Q: A tyrosine on a loop near the end of the target chain marks one edge of this site. The target is a Tyr recombinase domain-containing protein from Bacillota, possibly just one domain of it.

Its sequence is: MQQIVLPIKDSNVLKEVQDTLLHNFKAGRRNYTVFQVGKATLLRVSDVMKLRWADVFNENGTVRQNAFIHDQKTGKANLLYLKPVQADLLAYQAWLQDNHLVSDWLFPSIQHSDRHITEKQFYKIMSKVGDLLGINYPRVLQSS

The starting 74-residue minibinder is: MTEEQLEIERKFKEQLEEVFEERLAQRAEVLRAEGFSEKETEERIEDQRERGEEILINLLKAVGGINFSPSMLQ

Predicted starting complex, target first:
């Protein structure tokens, strides 16, 4: 049996980042799902933040296989393929229900559910993940 | 950065890049099934690839800080 210990050289770093997002925050299921959606769709984080619940879920709560998001700058429909994240989105929907989070936004702020989480907030979460995993050693130039 | 930190950054980058390439290939197939021409498909995939590179740089900056990203000094 192979032992999986977190020495840096033998780890699946992507998996550890994803597991840390899920398990080390109060809103871990939301943070994890933001990451999974961004990874699957290759949307910029700011565009992930602007997704609506109805963009990814049908009225009956099932996940749309494809989502069409209009790019305001180009006017073109941006086709999102959601099958790779379907299970994650369903688990997230259950988490929203369990936490009584009602919002038009797919990724609402916990404190202000009429707003989505911000790009700045998400990158702070990612910075904390780096700290927790010990892959973010001293940040002498990080000031803002 | 230590050799270990460089290896972590390389692994994270490579592991994300593999996922991104899989998603690009999957999206190309979806676009073709939706009736987009080969030219339109290639243009949209290249645009998405450029966004993926931007996303990767920003994630590396966030997770590893300035010490983990060779391109973060811009």
């Amino acid at each position: 049996m192979q032992q999986i210990v977190l020495p840096i050289k033998d780890s699946n770093v992507l998996k550890e980042v994803q597991d840390t997002l899920l398990h080390n925050f109060k809103a871990g299921r939301r943070n994890y799902t933001v990451f999974q959606v961004g990874k699957a769709t290759l949307l910029r984080v700011s565009d992930v933040m602007k997704l609506r619940w109805a963009d990814v879920f049908n009225e009956n709560g099932t996940v749309r296989q494809n989502a069409f998001i209009h790019d305001q700058k180009t006017g073109k429909a941006n086709l999102l393929y959601l099958k790779p994240v379907q299970a994650d989105l369903l688990a997230y929907q259950a988490w929203l229900q369990d936490n009584h989070l009602v919002s038009d936004w797919l990724f609402p702020s916990i404190q202000h559910s009429d707003r989505h989480i911000t790009e700045k907030q998400f990158y702070k979460i990612m910075s904390k993940v780096g700290d927790l995993l010990g892959i973010n050693y001293p940040r002498v130039l990080q000031s803002s | 950065m230590t050799e270990e930190q460089l290896e972590i950054e390389r692994k994270f980058k490579e592991q994300l890049e593999e996922v991104f390439e899989e998603r690009l290939a999957q999206r190309a197939e979806v676009l073709r099934a939706e009736g987009f021409s080969e030219k339109e498909t290639e243009e949209r995939i290249e645009d998405q690839r450029e966004r993926g590179e931007e996303i990767l740089i920003n994630l590396l900056k966030a997770v590893g800080g300035i010490n983990f990203s060779p391109s973060m000094l811009q």

How do they fit together?

A: That tyrosine is target Y137. The binder's first helix runs from there past target V13, L14 and K39 to L79, and its second returns across target L42, R44 and M126. The structures are computed, so every effect on binding is a prediction too, with no measurement behind it. Each trial is compared with the parent, the best design so far.

Q: The first swap is G to W at position 64, where the glycine only grazes target I135 and N136. What happens?

A: It is predicted to boost binding, and this design becomes the parent. W64 rests against target I135 and Y137 and hydrogen-bonds to the backbone of both, while binder Q5 and E9 gain hydrogen bonds to the same loop. Replacing a flexible glycine may steady the helix end there.

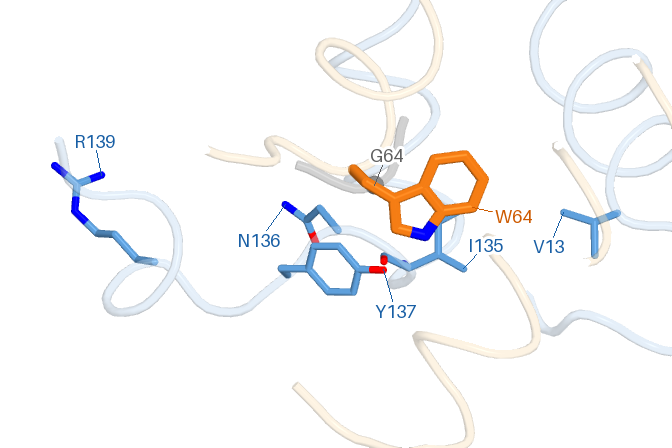
G to W at position 64 beside target I135, N136 and Y137, with the old side chain gray, the new one orange and target residues blue. In every panel, a dashed line is a polar contact in that particular model; the text goes by what most predictions agree on, which may be fewer bonds.

Q: What about E to L at position 9 with N to E at position 67? E9 hydrogen-bonds to target Y137, and N67 touches target Q142.

A: The modelled interaction holds level, so the parent stays. L9 loses hold of the target, while E67 forms a salt bridge with target R139. Either the changes offset each other or neither matters much.

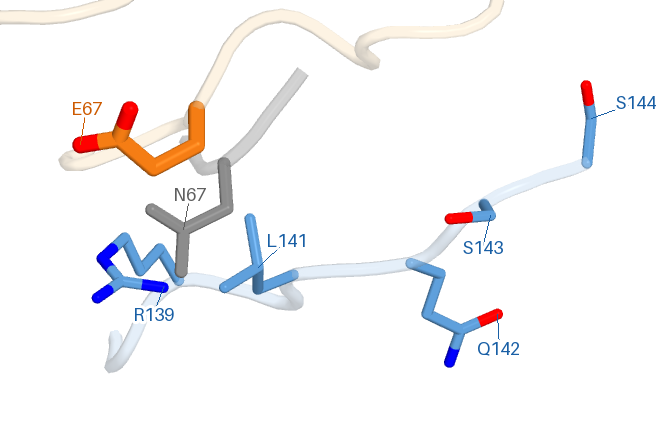
N to E at position 67, near target R139 and Q142.

Q: Binder E54 forms a salt bridge with target R44, and L59 lies against target F35 and M126. How do E to D at position 54 and L to V at position 59 fare?

A: Together they are expected to hurt badly, and both are dropped. The binder shifts: D54 meets target L42 and lacks the salt bridge, and V59 keeps only M126. Both shorter side chains probably lack reach, though their effects cannot be separated.

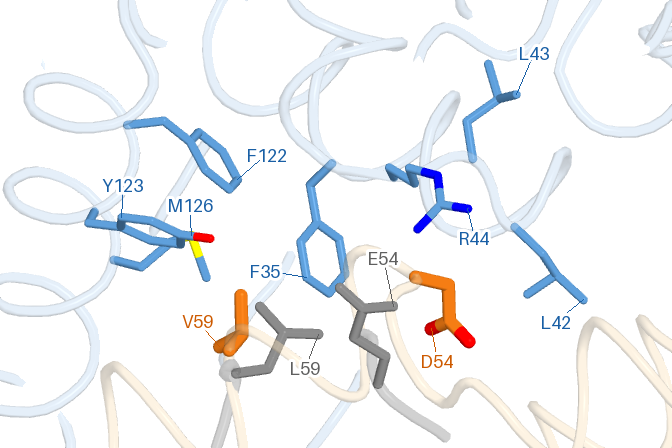
E to D at position 54 and L to V at position 59, with target F35, R44 and M126.

Q: And E to L at position 9 alone, replacing the glutamate that bonds to target Y137?

A: Predicted binding is about the same, and the parent stands. L9 finds no lasting partner, which suggests that the glutamate's hydrogen bond is dispensable.

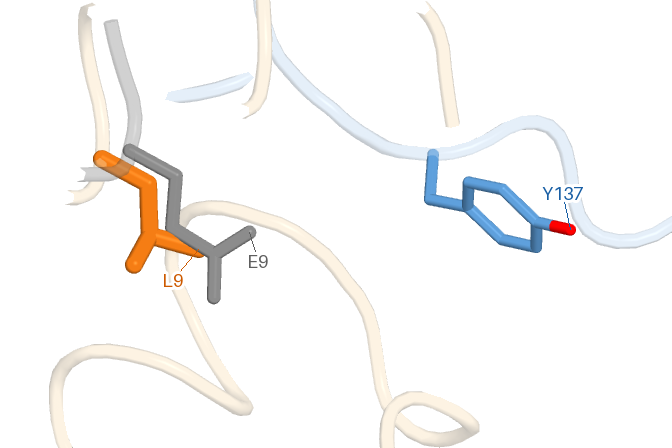
E to L at position 9, with target Y137.

Q: Binder I66 sits in a loop without stable target contact. What does I to P at position 66 do?

A: It matches the parent in silico and is not kept. Proline also stays clear of the target, and the loop seems to tolerate its stiffness.

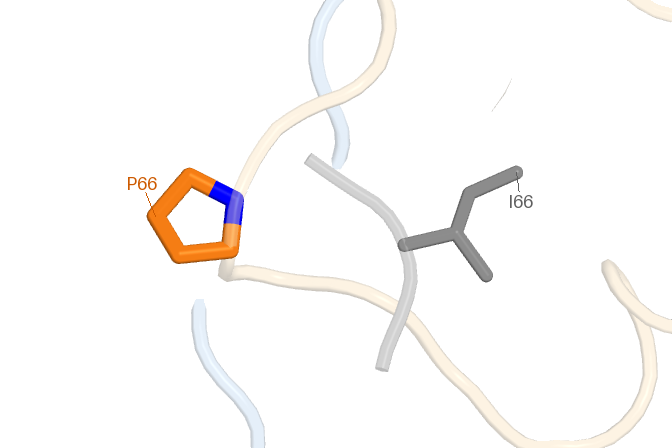
I to P at position 66, with the old binder overlaid on the new pose.

Q: Next door, N67 touches target Q142. What of N to K at position 67?

A: It is expected neither to help nor to hurt, so N67 stays. The lysine settles on no target residue, implying that the Q142 contact adds little.

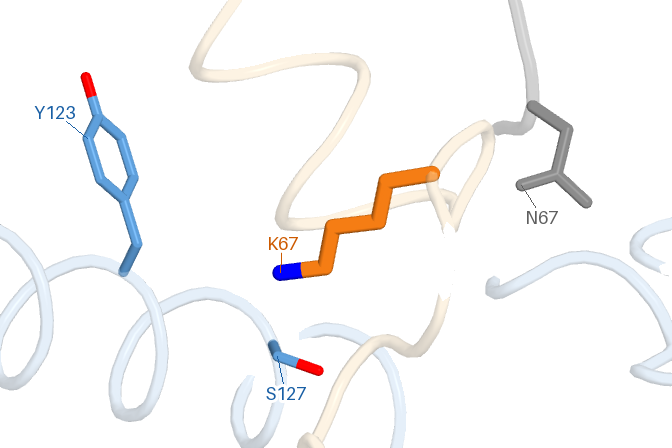
N to K at position 67, with target Y123 and S127 and the old binder overlaid on the new pose.

Q: Binder R27 hydrogen-bonds to the backbone of target L79. What follows from R to F at position 27?

A: The modelled interaction hardly changes, and the parent remains. F27 only brushes L79. Binder F36 gains contact with target F68 while binder E9 loses target Y137, so gains and losses may balance.

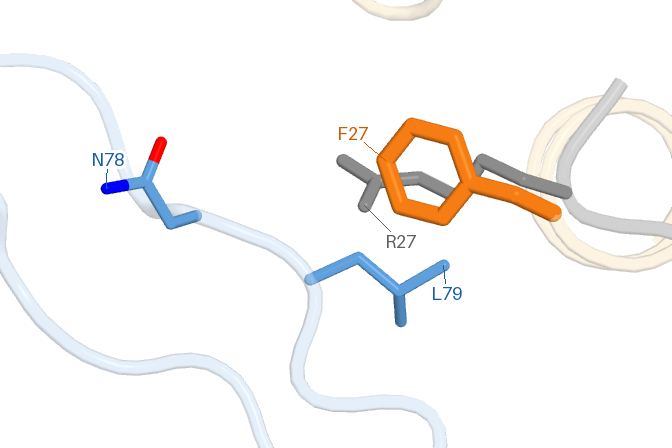
R to F at position 27, beside target N78 and L79.

Q: Take R to F at position 23 with Q to A at position 48. R23 lies against target A40 and P84, while Q48 touches target L42 and bonds to the backbone of target T41. What is the result?

A: The pair is predicted to diminish binding sharply and is discarded. The binder cannot be placed reliably, so there are no new contacts to interpret, and neither swap can be singled out.

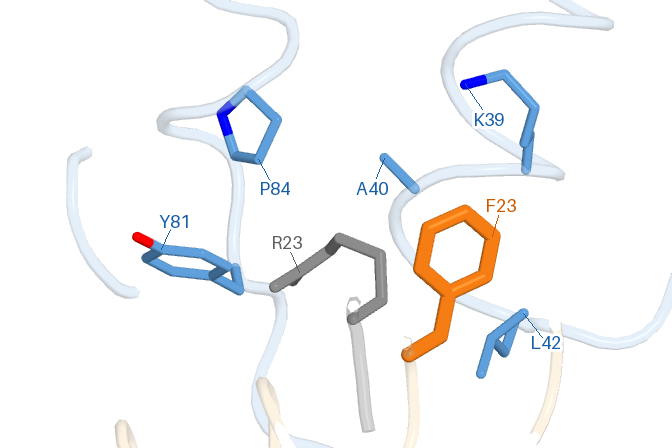
R to F at position 23, with target A40, Y81 and P84.

Q: Binder L6 just skims target Y137. How about L to F at position 6?

A: It ties with the parent in silico and is left out. The ring does settle against Y137, but extra contact there apparently adds little.

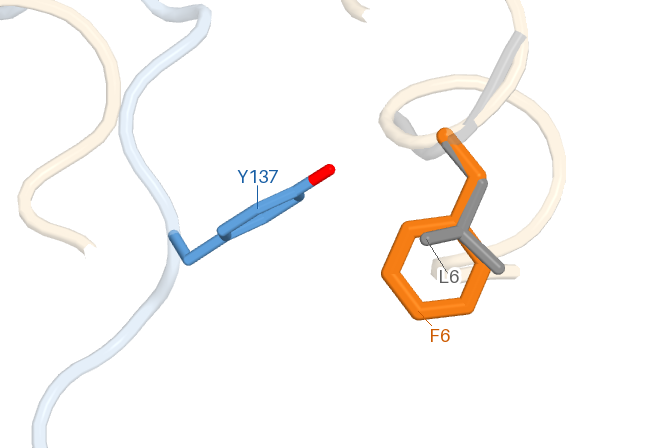
L to F at position 6, beside target Y137.

Q: And I to K at position 8, where the binder's isoleucine meets target V13 and I135?

A: No real change in binding is predicted, so isoleucine stays. K8 keeps V13 and forms a salt bridge with target E16, perhaps making up for the loss of I135.

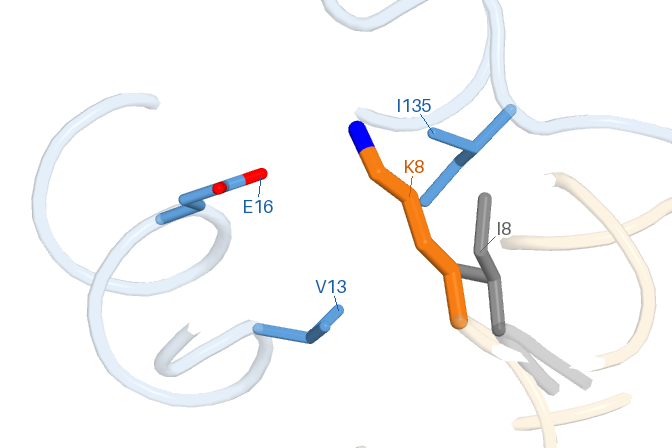
I to K at position 8, among target V13, E16 and I135.

Q: Binder F12 sits against target V13, L14 and V17. What does F to S at position 12 give?

A: The modelled interaction gets far weaker, and F12 is retained. No dependable arrangement of the complex emerges. A small polar serine probably cannot cover this hydrophobic patch as the ring does.

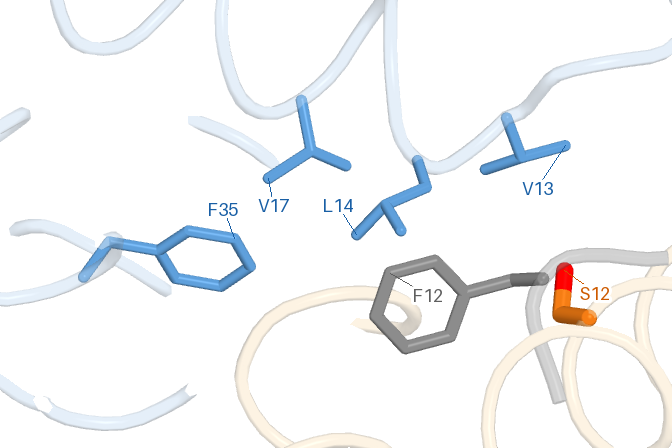
F to S at position 12, with target V13, L14, V17 and F35.

Q: What about L to F at position 24, which leans on target L42?

A: Predicted binding stays level, and the parent is unchanged. F24 leans on the same leucine, so either hydrophobic side chain seems adequate.

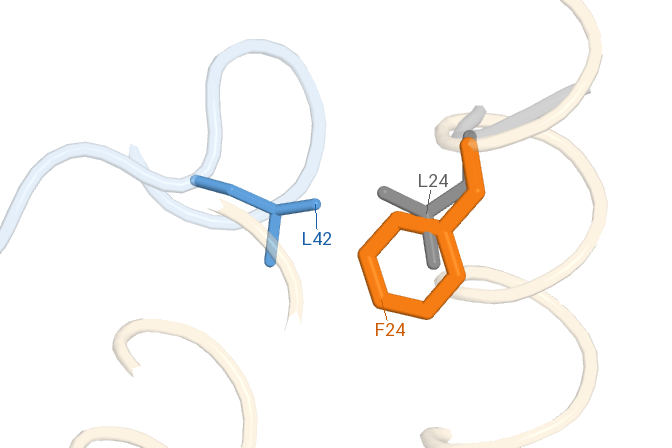
L to F at position 24, beside target L42.

Q: Binder Q15 hydrogen-bonds to the target backbone at S11, V13 and L14. Binder R51 does so at L42 and lies close to the like-charged target R44. How do Q to R at position 15 and R to K at position 51 perform?

A: They underperform heavily in silico and are not kept. R15 merely touches L14, and K51 remains beside the positive R44. Losing the backbone bonds is a plausible cause, though each swap's share is unknown.

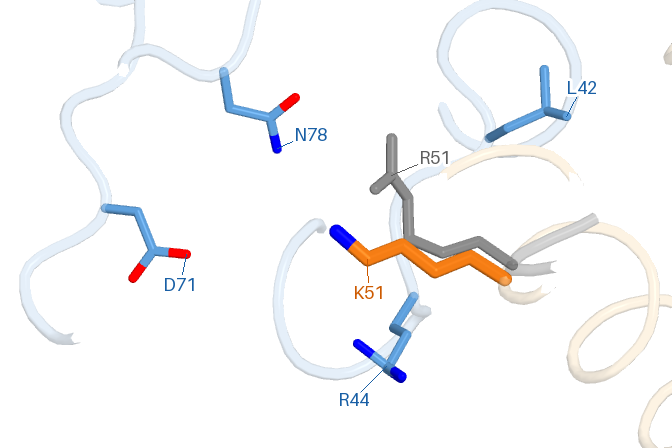
R to K at position 51, with target L42, R44 and N78.

Q: Consider E to K at position 3 with W to G at position 64. E3 has no regular target partner, while W64 lies on target I135 and Y137. What happens?

A: This is expected to hurt, so the parent stays. K3 remains unengaged. G64 keeps a backbone bond to Y137 but loses the packing, and binder E9 lets go of Y137. The first trial isolates position 64 and points to glycine as the likely cause.

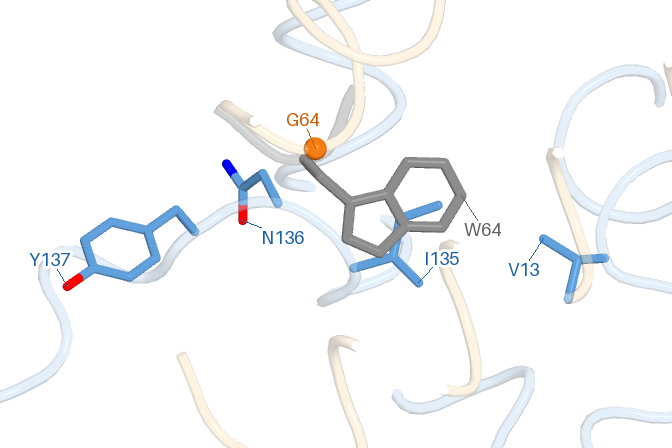
W to G at position 64, near target I135 and Y137.

Q: What of R to M at position 27 with Q to A at position 48? The old residues bond to the target backbone at L79 and T41, respectively.

A: The modelled interaction gets stronger, and both swaps enter the parent. M27 nestles against target L79 and Y81, A48 keeps contact with target L42, and binder L31 and F36 reach target F68. Nonpolar side chains may suit this largely hydrophobic surface, though neither swap is tested alone. Since A48 is tolerated here, suspicion for its earlier pairing leans toward F23.

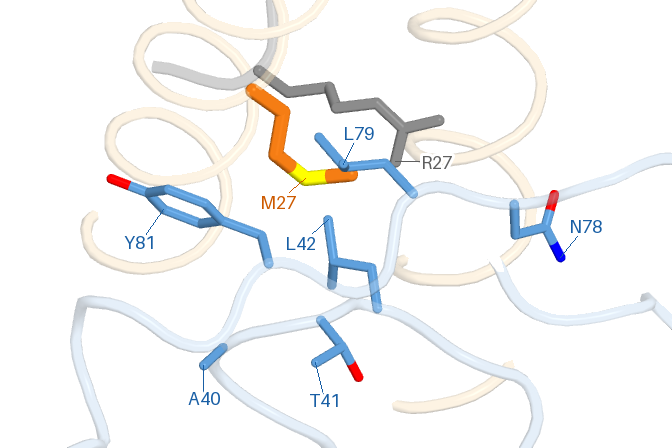
R to M at position 27, with target L42, L79 and Y81.

Q: In this parent, E9 still bonds to target Y137. What does E to L at position 9 do here?

A: Again it is expected to make little difference, and E9 stays. L9 loses the tyrosine, reinforcing the idea that this bond is optional.

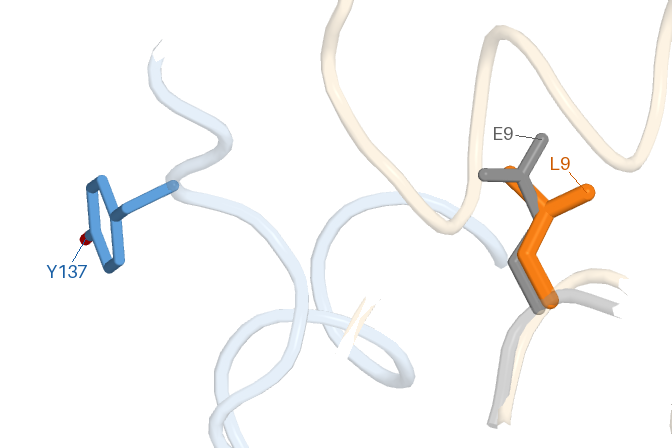
E to L at position 9, shown with target Y137.

Q: Binder R51 now bonds to target N78 and the L42 backbone and touches target R44, while M72 has no persistent contact. How about R to Y at position 51 with M to I at position 72?

A: The pair draws level in silico and is not adopted. Y51 lies across target L42, L43 and R44, and I72 stays free. New packing may compensate for the lost hydrogen bonds and for binder E54's salt bridge, which also disappears.

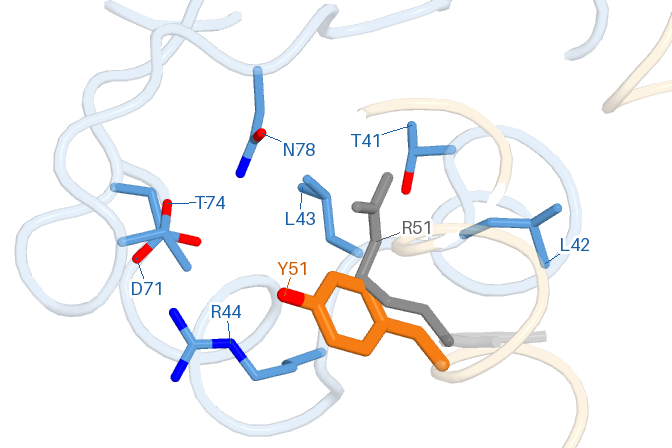
R to Y at position 51, among target L42, L43, R44 and N78.

Q: And I to L at position 8 with W to F at position 64? Binder I8 touches target L6, V13 and I135, and W64 covers target I135 and Y137.

A: Binding is predicted to stay much the same, so the parent holds. L8 trades target L6 for target I8, while F64 retains the I135 packing and the backbone bond to Y137. Similar hydrophobic residues seem to serve equally.

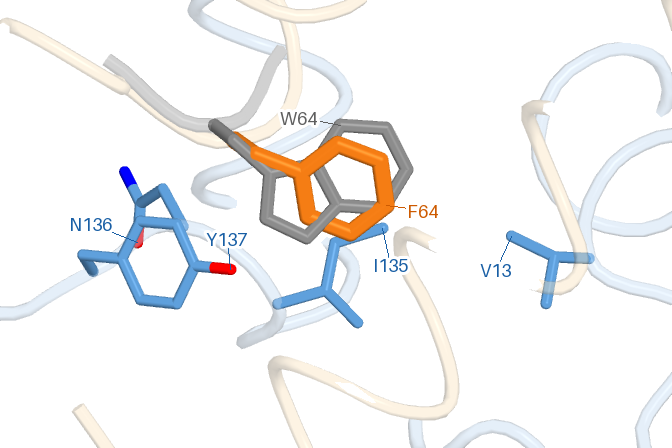
W to F at position 64, with target V13, I135 and Y137.

Q: What about M to I at position 27 with W to I at position 64? M27 rests on target L79 and Y81, and W64 on target I135 and Y137.

A: The modelled interaction is about as strong, and neither swap is kept. I27 preserves both contacts, but I64 scarcely reaches the target loop. The contacts don't explain why that costs so little; perhaps avoiding glycine matters more than having a ring.

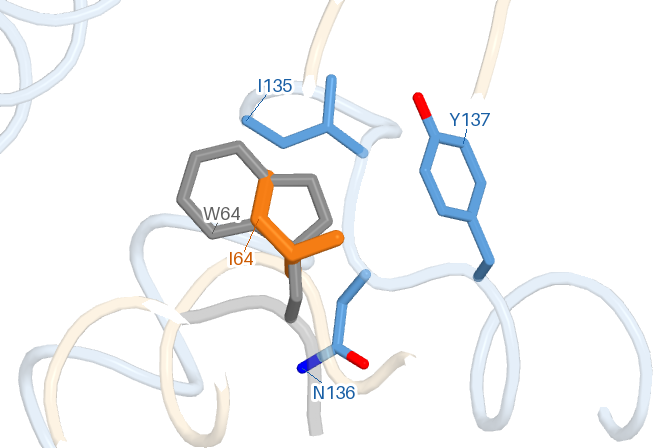
W to I at position 64, beside target I135, N136 and Y137.

Q: Which design comes out best overall?

A: The one with G to W at position 64, R to M at position 27 and Q to A at position 48. It far outperforms the start in silico, and its interface is predicted with confidence.

Its sequence is: MTEEQLEIERKFKEQLEEVFEERLAQMAEVLRAEGFSEKETEERIEDARERGEEILINLLKAVWGINFSPSMLQ

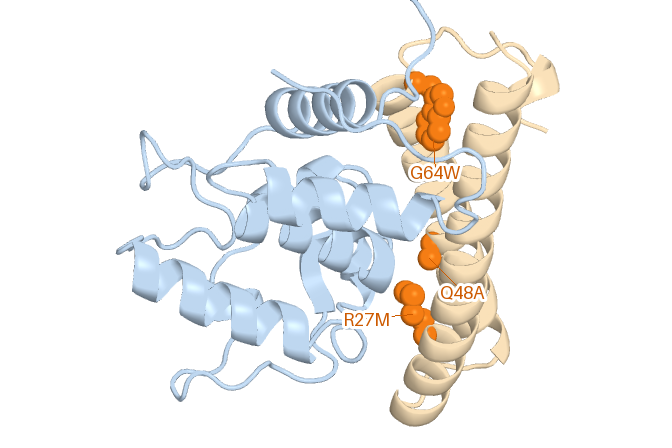
The whole final complex, with the target pale blue, the binder pale orange and side chains that differ from the start as orange spheres.

Q: So what does this target want from a binder?

A: The predictions favor hydrophobic cover supported by hydrogen bonds to the target backbone. That means a large nonpolar residue such as F12 over target V13, L14 and V17, and methionine or isoleucine at binder position 27 against target L79 and Y81, alongside alanine at 48. Position 64 accepts tryptophan, phenylalanine or isoleucine beside the target's Y137 loop.

On the less direct evidence of paired swaps, they also favor keeping binder Q15 for its backbone bonds, R23 against target A40 and P84, and the reach of E54 and L59, with arginine or tyrosine at 51. Binder positions 6, 8, 9, 24, 66, 67 and 72 tolerate the swaps tried without predicted gain. The things to avoid are serine at 12, glycine at 64, shortening 54 and 59 together, arginine at 15 with lysine at 51, and phenylalanine at 23 with alanine at 48.